# Shaping a minibinder against the Tse2 toxin domain

The target is a Tse2 ADP-ribosyltransferase toxin domain-containing protein from Pseudomonadota, possibly represented here by a single domain.

Target sequence: MTATVLKDVLLSKNQIEKYFDGQVPINLWRAMNVKANKEPFEFVEEPYMLSNGRPRPADIKIENVGKEKWVKVKERPRGLSTFDKPGLPKGKNWEYFRIPKGTTLPYGLAIVKDEYNSRFDATHYTIAPAFDMPLWRFKMLLNSLAQDLIKEAV

The site combines a hydrophobic patch, formed by the target's Phe83, Leu88, Pro89 and Phe120, with positively charged residues that include Arg54, Lys90, Lys92 and Arg119. The binder is a helical protein of 73 residues.

Starting design: SALEALEKFIDFFFDNYFDDFINGEGEAGDDAYVLSLLEEFLEANGVSADDYDDLKEKFLDAIDEMIRFFLGR

Co-folded model of the target and the binder:
């Protein structure tokens, strides 16, 4: 009925310090698999089985609301992966794009700080919908953000 | 040490197989194949076969942790 608001979810969990809107809080890097994608903010909308039999879940929760697909805010935010370190994942099929600190986040996008991983000495950040919205709107917001990406060699 | 050898193999796996694994390509998604590579590596580094079962479990745990990290889970 009414949209779920990501900030309220995080506040209820005493995790508001992990929530960022308005501006990108630090330099973040988005990796694009060039065998699968042409644009850095493409994402997996539907789960599928990999050829090796392992499941590949969708990147974000999508539900049908009437005849329209909606991205849904979840308790653990789902969205698009970024890292505070370039070159992750490592591999020949990846291109890396920097989202500069201070880049304007369009209204409706948020960034959530996730876990630090000591093996990679990097922290995962999620670009997520700030509230439930139609899938087309979420894609429009990502396209707007994409205009500020800087392609980098690693 | 046995743990040092395991960490080197994990780095080797990440550098050489993880891209194929996460994309579902090749044999990298087959646990038996990857575990056989681990055994070959451990043997080459003088690790006792008595440690293999424990090290295989630790390796699979590390892979699960990598998947969670890169998928934001």
């Amino acid at each position: 009925m009414t949209a779920t608001v990501l900030k309220d979810v995080l506040l209820s969990k005493n995790q508001i310090e992990k929530y960022f809107d308005g501006q990108v809080p630090i330099n973040l890097w988005r990796a694009m698999n060039v065998k699968a994608n042409k644009e850095p903010f493409e994402f997996v909308e539907e789960p599928y089985m990999l050829s090796n039999g392992r499941p590949r879940p969708a990147d974000i929760k999508i539900e049908n609301v009437g005849k329209e697909k909606w991205v849904k805010v979840k308790e653990r935010p789902r969205g698009l992966s970024t890292f505070d370190k370039p070159g992750l994942p490592k591999g020949k099929n990846w291109e890396y794009f920097r989202i500069p600190k201070g880049t304007t986040l369009p209204y409706g996008l948020a960034i959530v700080k996730d876990e630090y991983n000591s093996r990679f000495d990097a922290t995962h950040y999620t670009i997520a919908p700030a509230f439930d919205m139609p899938l087309w709107r979420f894609k429009m917001l990502l396209n707007s953000l994409a205009q500020d990406l800087i392609k980098e060699a690693v | 040490s046995a743990l040092e050898a395991l960490e080197k193999f994990i780095d080797f796996f990440f550098d050489n197989y993880f891209d194929d694994f996460i994309n579902g390509e090749g044999e990298a998604g087959d646990d038996a194949y990857v575990l056989s590579l681990l055994e070959e590596f451990l043997e080459a580094n003088g690790v006792s076969a008595d440690d293999y079962d424990d090290l295989k479990e630790k390796f699979l745990d590390a892979i699960d942790e990598m998947i969670r990290f890169f998928l934001g889970r």

All structures and binding effects described here come from computation, and none has been measured. Each design makes one mutation in the parent, meaning the best binder so far.

## 1. What does F69W do in helix 3?

Predicted binding stays about the same, so the parent is kept. The binder's Phe69 lies against target residues including Phe83, Phe120 and His124. Tryptophan preserves most of this packing, trades the target's Thr123 for Leu88, and hydrogen-bonds to the backbone of Glu115. The larger ring seems to fit without offering a net advantage.

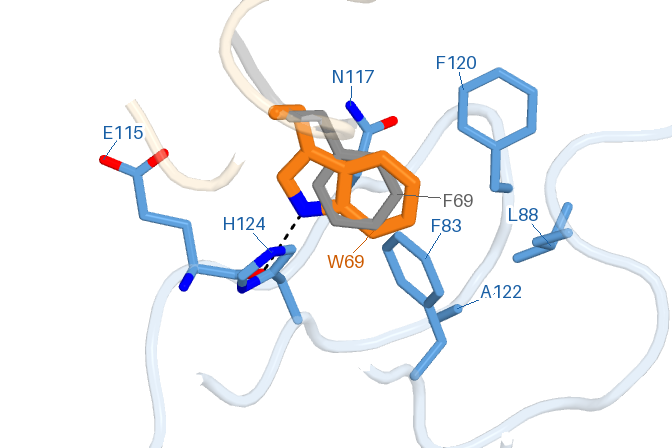
F69W is shown with the old side chain in gray, the new one in orange, and target residues including Phe83, Glu115 and Phe120 in blue. Each close-up shows one of several predicted models, with close polar atoms joined by dashes; the text follows the consensus of the predictions, so the two can differ.

## 2. How does F69Y compare at the same position?

The mutation is predicted to diminish binding and is dropped. Tyrosine hydrogen-bonds to the backbone of the target's Ala122, but loses phenylalanine's packing against that residue and Thr123. One new bond may not repay the cost of taking a hydroxyl out of water.

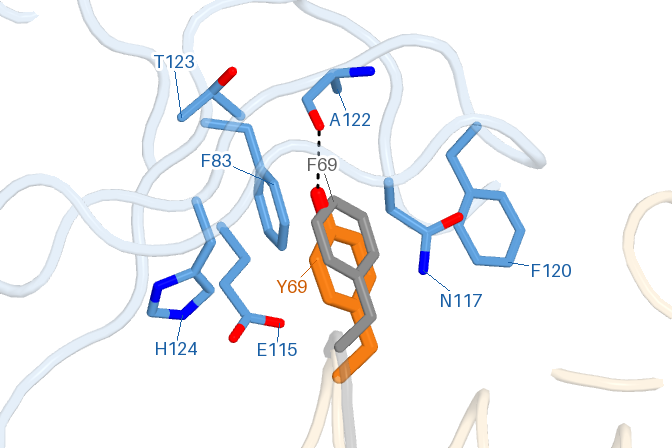
F69Y appears among the target's Phe83, Phe120, Ala122 and Thr123.

## 3. Does the altered branching of L71I matter?

Computed binding hardly moves, and leucine stays. Either side chain at this helix 3 position rests against the target's Arg56, so the two appear interchangeable. An added contact between the binder's Ile22 and the target's Trp94 brings no evident benefit.

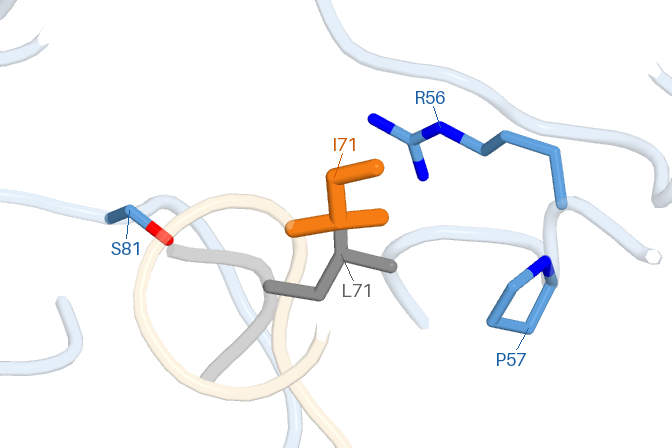
L71I is drawn beside the target's Arg56, Pro57 and Ser81.

## 4. What follows from N23T in helix 1?

The predicted effect is neutral, leaving the parent in place. The binder's Asn23 hydrogen-bonds to the target's Asn33, which the shorter threonine only grazes. Other contacts shift too, but this bond looks dispensable.

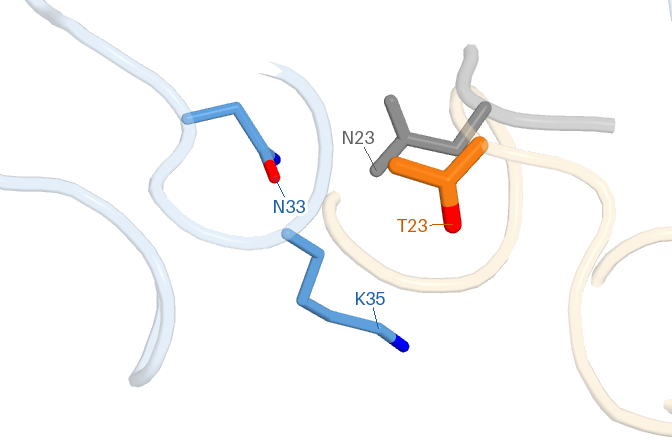
N23T is shown with the target's Asn33 and Lys35.

## 5. How does helix 3 respond to M66W?

Predicted binding is weaker, so methionine remains. The binder's Met66 touches the target's Phe120, and tryptophan reaches Arg119 as well. Meanwhile, the binder's Ile10 loses its contact with that arginine, suggesting that the bulky ring displaces existing packing.

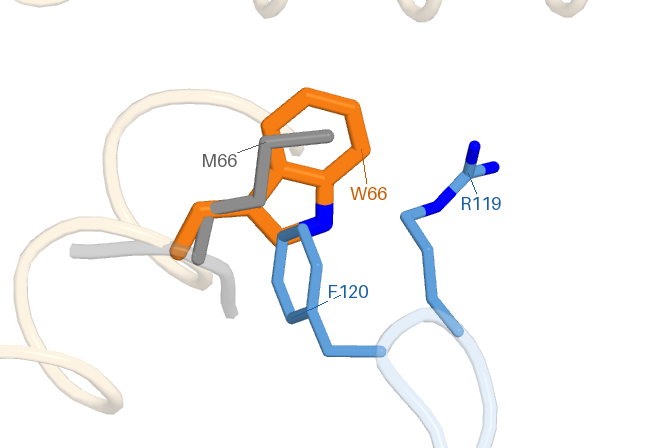
M66W sits beside the target's Arg119 and Phe120.

## 6. What happens with F70W?

Computed binding goes down sharply, and the mutation is discarded. In helix 3, the binder's Phe70 nestles against the target's Phe83, Leu88, Pro89 and Phe120. The tryptophan design cannot be placed reliably on the target, so its contacts are unknown, though the ring may simply be too large.

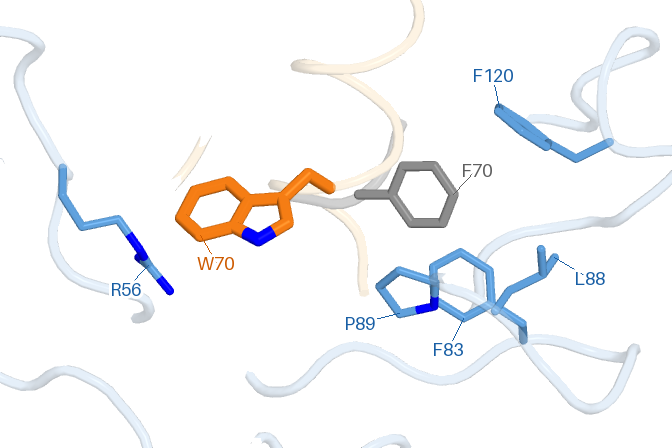
F70W is overlaid on the parent's pose, among the target's Phe83, Leu88, Pro89 and Phe120.

## 7. What does the ring change F69H bring?

The predicted effect is strongly negative, and the binder keeps Phe69. No dependable bound arrangement emerges for histidine, which is smaller and more polar. Since tryptophan is tolerated here and tyrosine fares worse, the surface around the target's Phe83 and Phe120 probably prefers a largely nonpolar ring.

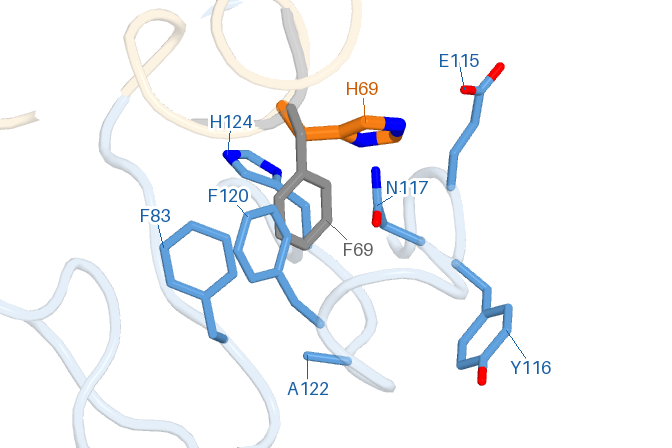
F69H is overlaid on the parent's pose, near the target's Phe83, Asn117, Phe120 and His124.

## 8. What comes of shortening an acid with E7D?

This mutation is predicted to boost binding, and the design becomes the parent. Both acids form a salt bridge from helix 1 to the target's Arg119. Farther along, the binder's Phe14 gains contact with the target's Leu88, while its Asp19 and Asp20 engage the target's Lys92. The shorter side chain may let the helix settle more favorably.

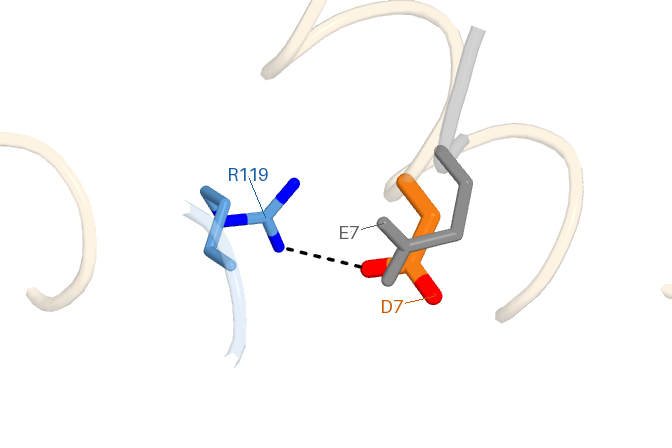
E7D is shown with the target's Arg119.

## 9. What comes of lengthening an acid with D11E?

Predicted binding is essentially unchanged, and the mutation is not kept. The binder's Asp11, in helix 1, pairs with the target's Arg119, whereas glutamate finds no lasting partner. The binder's Glu65 takes up a salt bridge to that arginine, perhaps compensating.

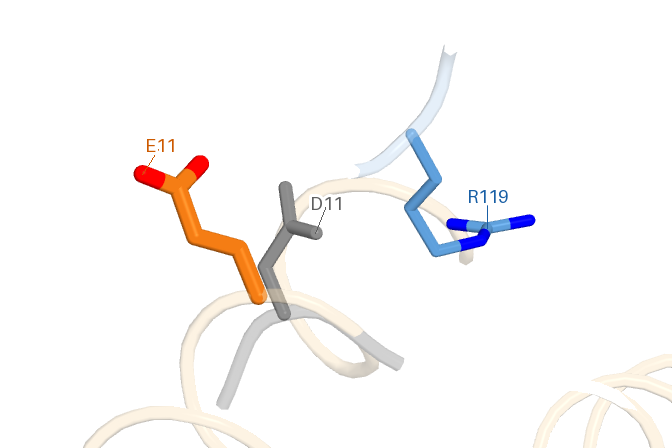
D11E is drawn with the target's Arg119.

## 10. How does F14Q fare in helix 1?

It is expected to hurt binding, so the parent stands. The binder's Phe14 lies against the target's Leu88, Pro89, Lys90 and Phe120, and glutamine retains only the last two. The binder's Asp11 and Asp19 also lose contacts. A flexible amide may support this helix less well than a rigid ring.

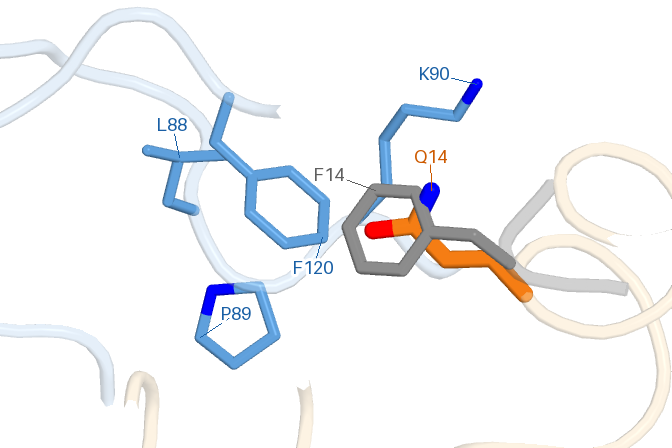
F14Q appears beside the target's Leu88, Pro89, Lys90 and Phe120.

## 11. What does a hydroxyl do in F70Y?

Predicted binding is much weaker, and phenylalanine stays. The binder shifts on the target, and the ring leaves the target's Leu88 and Phe120 while picking up Trp94. Together with F70W, this suggests a snug hydrophobic space with little tolerance for added size or polarity.

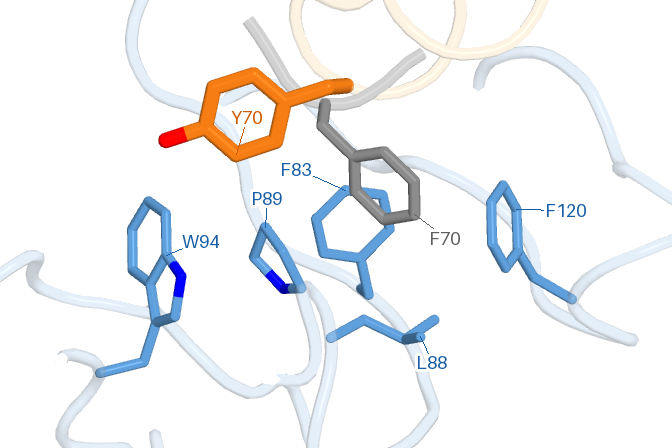
F70Y is shown among the target's Phe83, Leu88, Pro89, Trp94 and Phe120.

## 12. What does a hydroxyl do in F14Y?

Computed binding goes up, and F14Y joins E7D in the parent. Like glutamine, tyrosine keeps the packing against the target's Lys90 and Phe120 but gives up Leu88 and Pro89. It also preserves an aromatic ring and hydrogen-bonds to the Lys90 backbone, a combination that plausibly explains the gain.

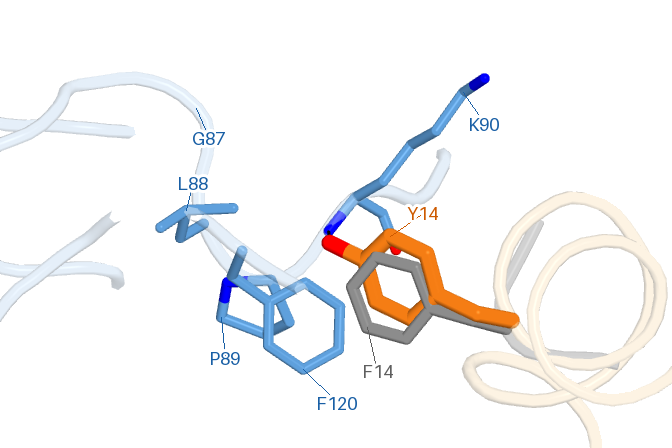
F14Y is drawn with the target's Leu88, Pro89, Lys90 and Phe120.

## 13. Does reversing a charge with E65R matter?

The mutation is expected neither to help nor to hurt, and is left out. The binder's Glu65, in helix 3, sits near the target's similarly charged Glu115. Arginine removes that pairing but makes no stable contact of its own, so any repulsion is probably mild.

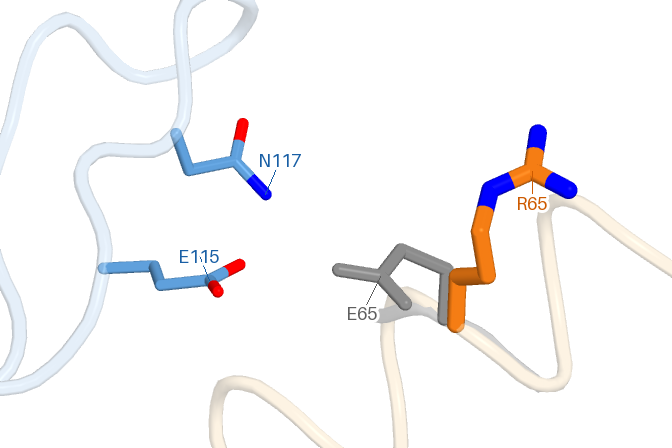
E65R appears with the target's Glu115 and Asn117.

## 14. What is the effect of D31L in helix 2?

Predicted binding is stronger, and D31L is carried forward. The binder's Asp31 forms a salt bridge with the target's Arg54, while leucine only brushes that residue and Asn52. Elsewhere, the binder's Tyr14 and Phe18 gain packing against the target's Pro89, though other contacts disappear. These changes do not clearly explain the improvement.

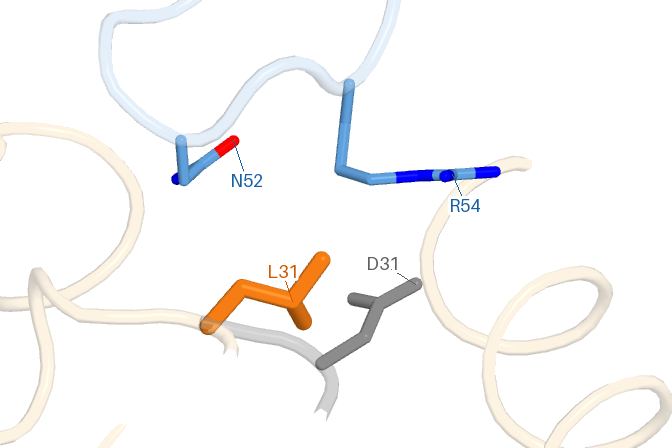
D31L is shown near the target's Asn52 and Arg54.

## 15. How does helix 3 respond to the charge of L71D?

The predicted effect is negative, so leucine is retained. In this parent, the binder's Leu71 leans on the target's Arg56 and Trp94. Aspartate hydrogen-bonds to the target's Ser81, but loses that packing and approaches its Asp59. Charge repulsion and lost nonpolar contact probably outweigh the hydrogen bonding.

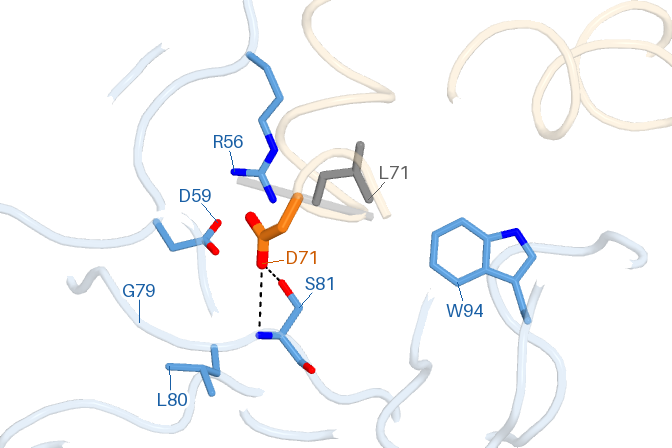
L71D sits among the target's Arg56, Asp59, Ser81 and Trp94.

## 16. What happens when F21A removes a ring?

Computed binding holds roughly level, and the parent is unchanged. The binder's Phe21, in helix 1, rests on the target's Asn52 and Arg54, whereas alanine scarcely reaches the surface. Either the ring contributes little, or new contacts, such as the binder's Ile67 with the target's Leu50, offset its loss.

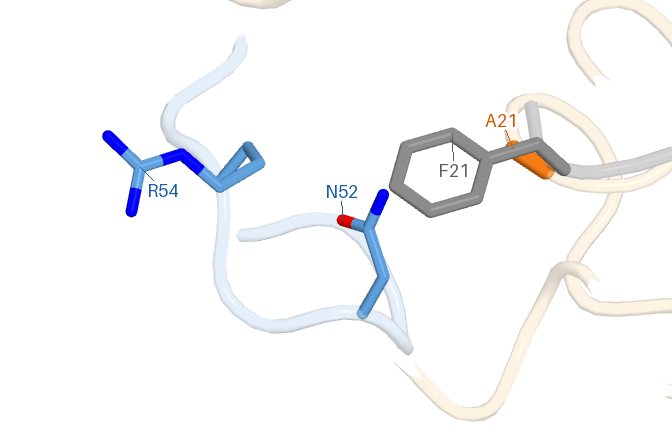
F21A is drawn beside the target's Asn52 and Arg54.

## 17. What happens when I67Y adds a ring?

The mutation is predicted to diminish binding and is set aside. The binder's Ile67, in helix 3, touches the target's Arg56. Tyrosine instead meets the target's Leu50 and Arg54 and hydrogen-bonds to Asn52. The binder's Tyr14, Asn23 and Leu60 all lose packing, so accommodating the ring may disturb the wider interface.

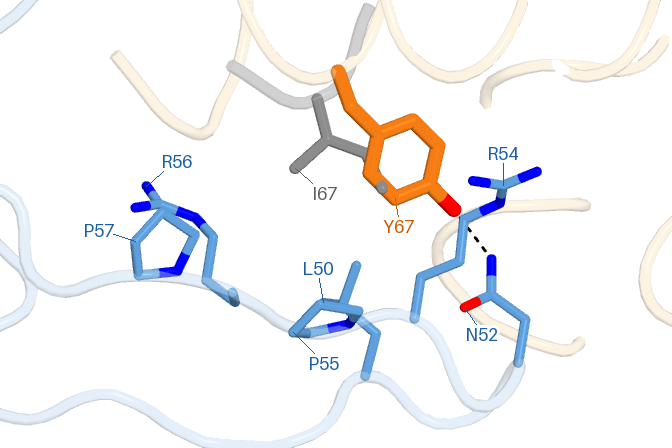
I67Y appears with the target's Leu50, Asn52, Arg54 and Arg56.

## 18. Does neutralizing an acid with D11Q matter?

Little changes in predicted binding, and aspartate stays. Glutamine replaces the salt bridge to the target's Arg119 with a hydrogen bond. As with D11E, this bridge seems optional, perhaps because the binder's Asp7 pairs with the same arginine.

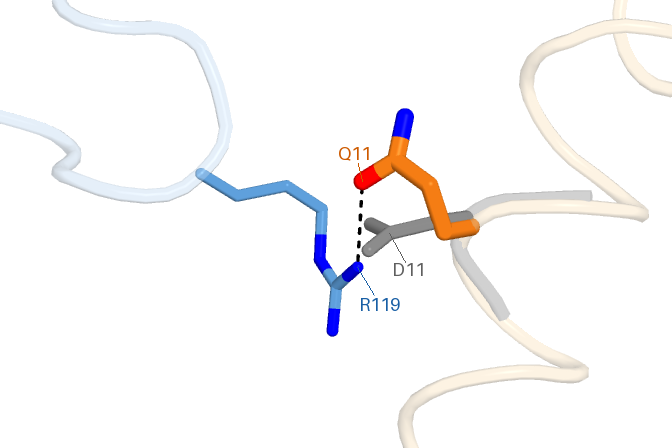
D11Q is shown beside the target's Arg119.

## 19. How does F69W fare in the current parent?

The predicted effect is again neutral, and the mutation is not adopted. Tryptophan maintains phenylalanine's packing and adds the target's Ala122, along with a backbone hydrogen bond to His124. Extra contacts need not mean stronger predicted binding.

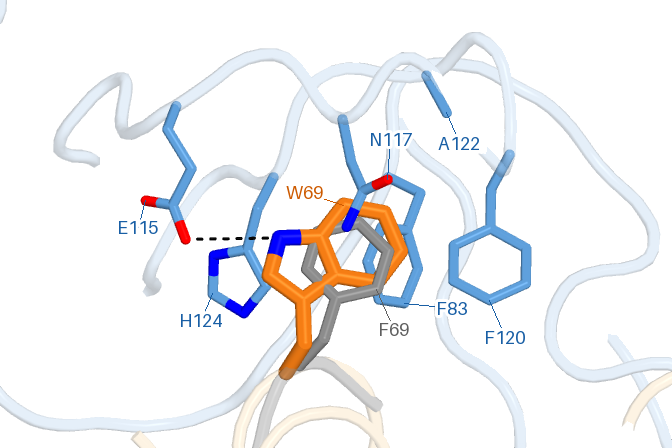
F69W is drawn among the target's Phe83, Phe120, Ala122 and His124.

## What does this target want from a binder?

The best design combines E7D, F14Y and D31L, and its predicted binding is far stronger than the starting design's, with a confidently modelled interface.

Final design: SALEALDKFIDFFYDNYFDDFINGEGEAGDLAYVLSLLEEFLEANGVSADDYDDLKEKFLDAIDEMIRFFLGR

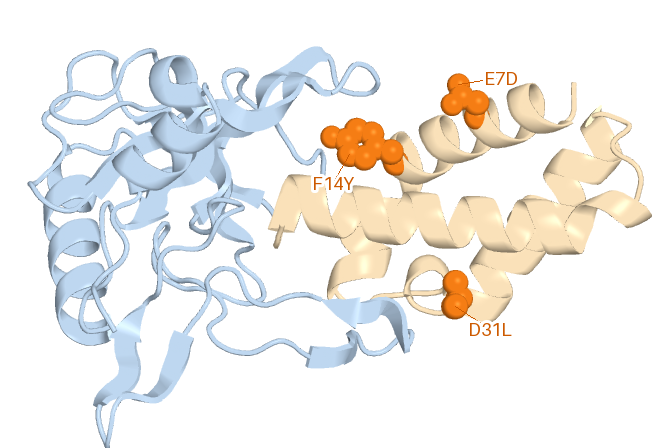
The whole final complex shows the target in pale blue and the binder in pale orange, with the E7D, F14Y and D31L side chains as orange spheres.

The predictions favor nonpolar aromatic rings in helix 3 against the target's hydrophobic patch. Binder position 70 does best with phenylalanine, while position 69 accepts phenylalanine or tryptophan. Nearby, methionine suits position 66, isoleucine suits 67, and either leucine or isoleucine serves at 71.

In helix 1, they favor a short acid at position 7, facing the target's Arg119, and tyrosine at 14, where the hydroxyl finds a backbone partner. The binder's Asp15, Asp19 and Asp20 engage the target's lysine-bearing loop, although no mutation tests them. In helix 2, leucine is preferred to aspartate at 31 for reasons that remain unclear. Binder positions 11, 21, 23 and 65 tolerate the replacements tried.

The predictions argue against tyrosine or tryptophan at binder position 70, histidine or tyrosine at 69, bulky rings at 66 and 67, glutamine at 14, and aspartate at 71. Overall, they favor preserving the close hydrophobic fit and adding polar groups only where that fit survives.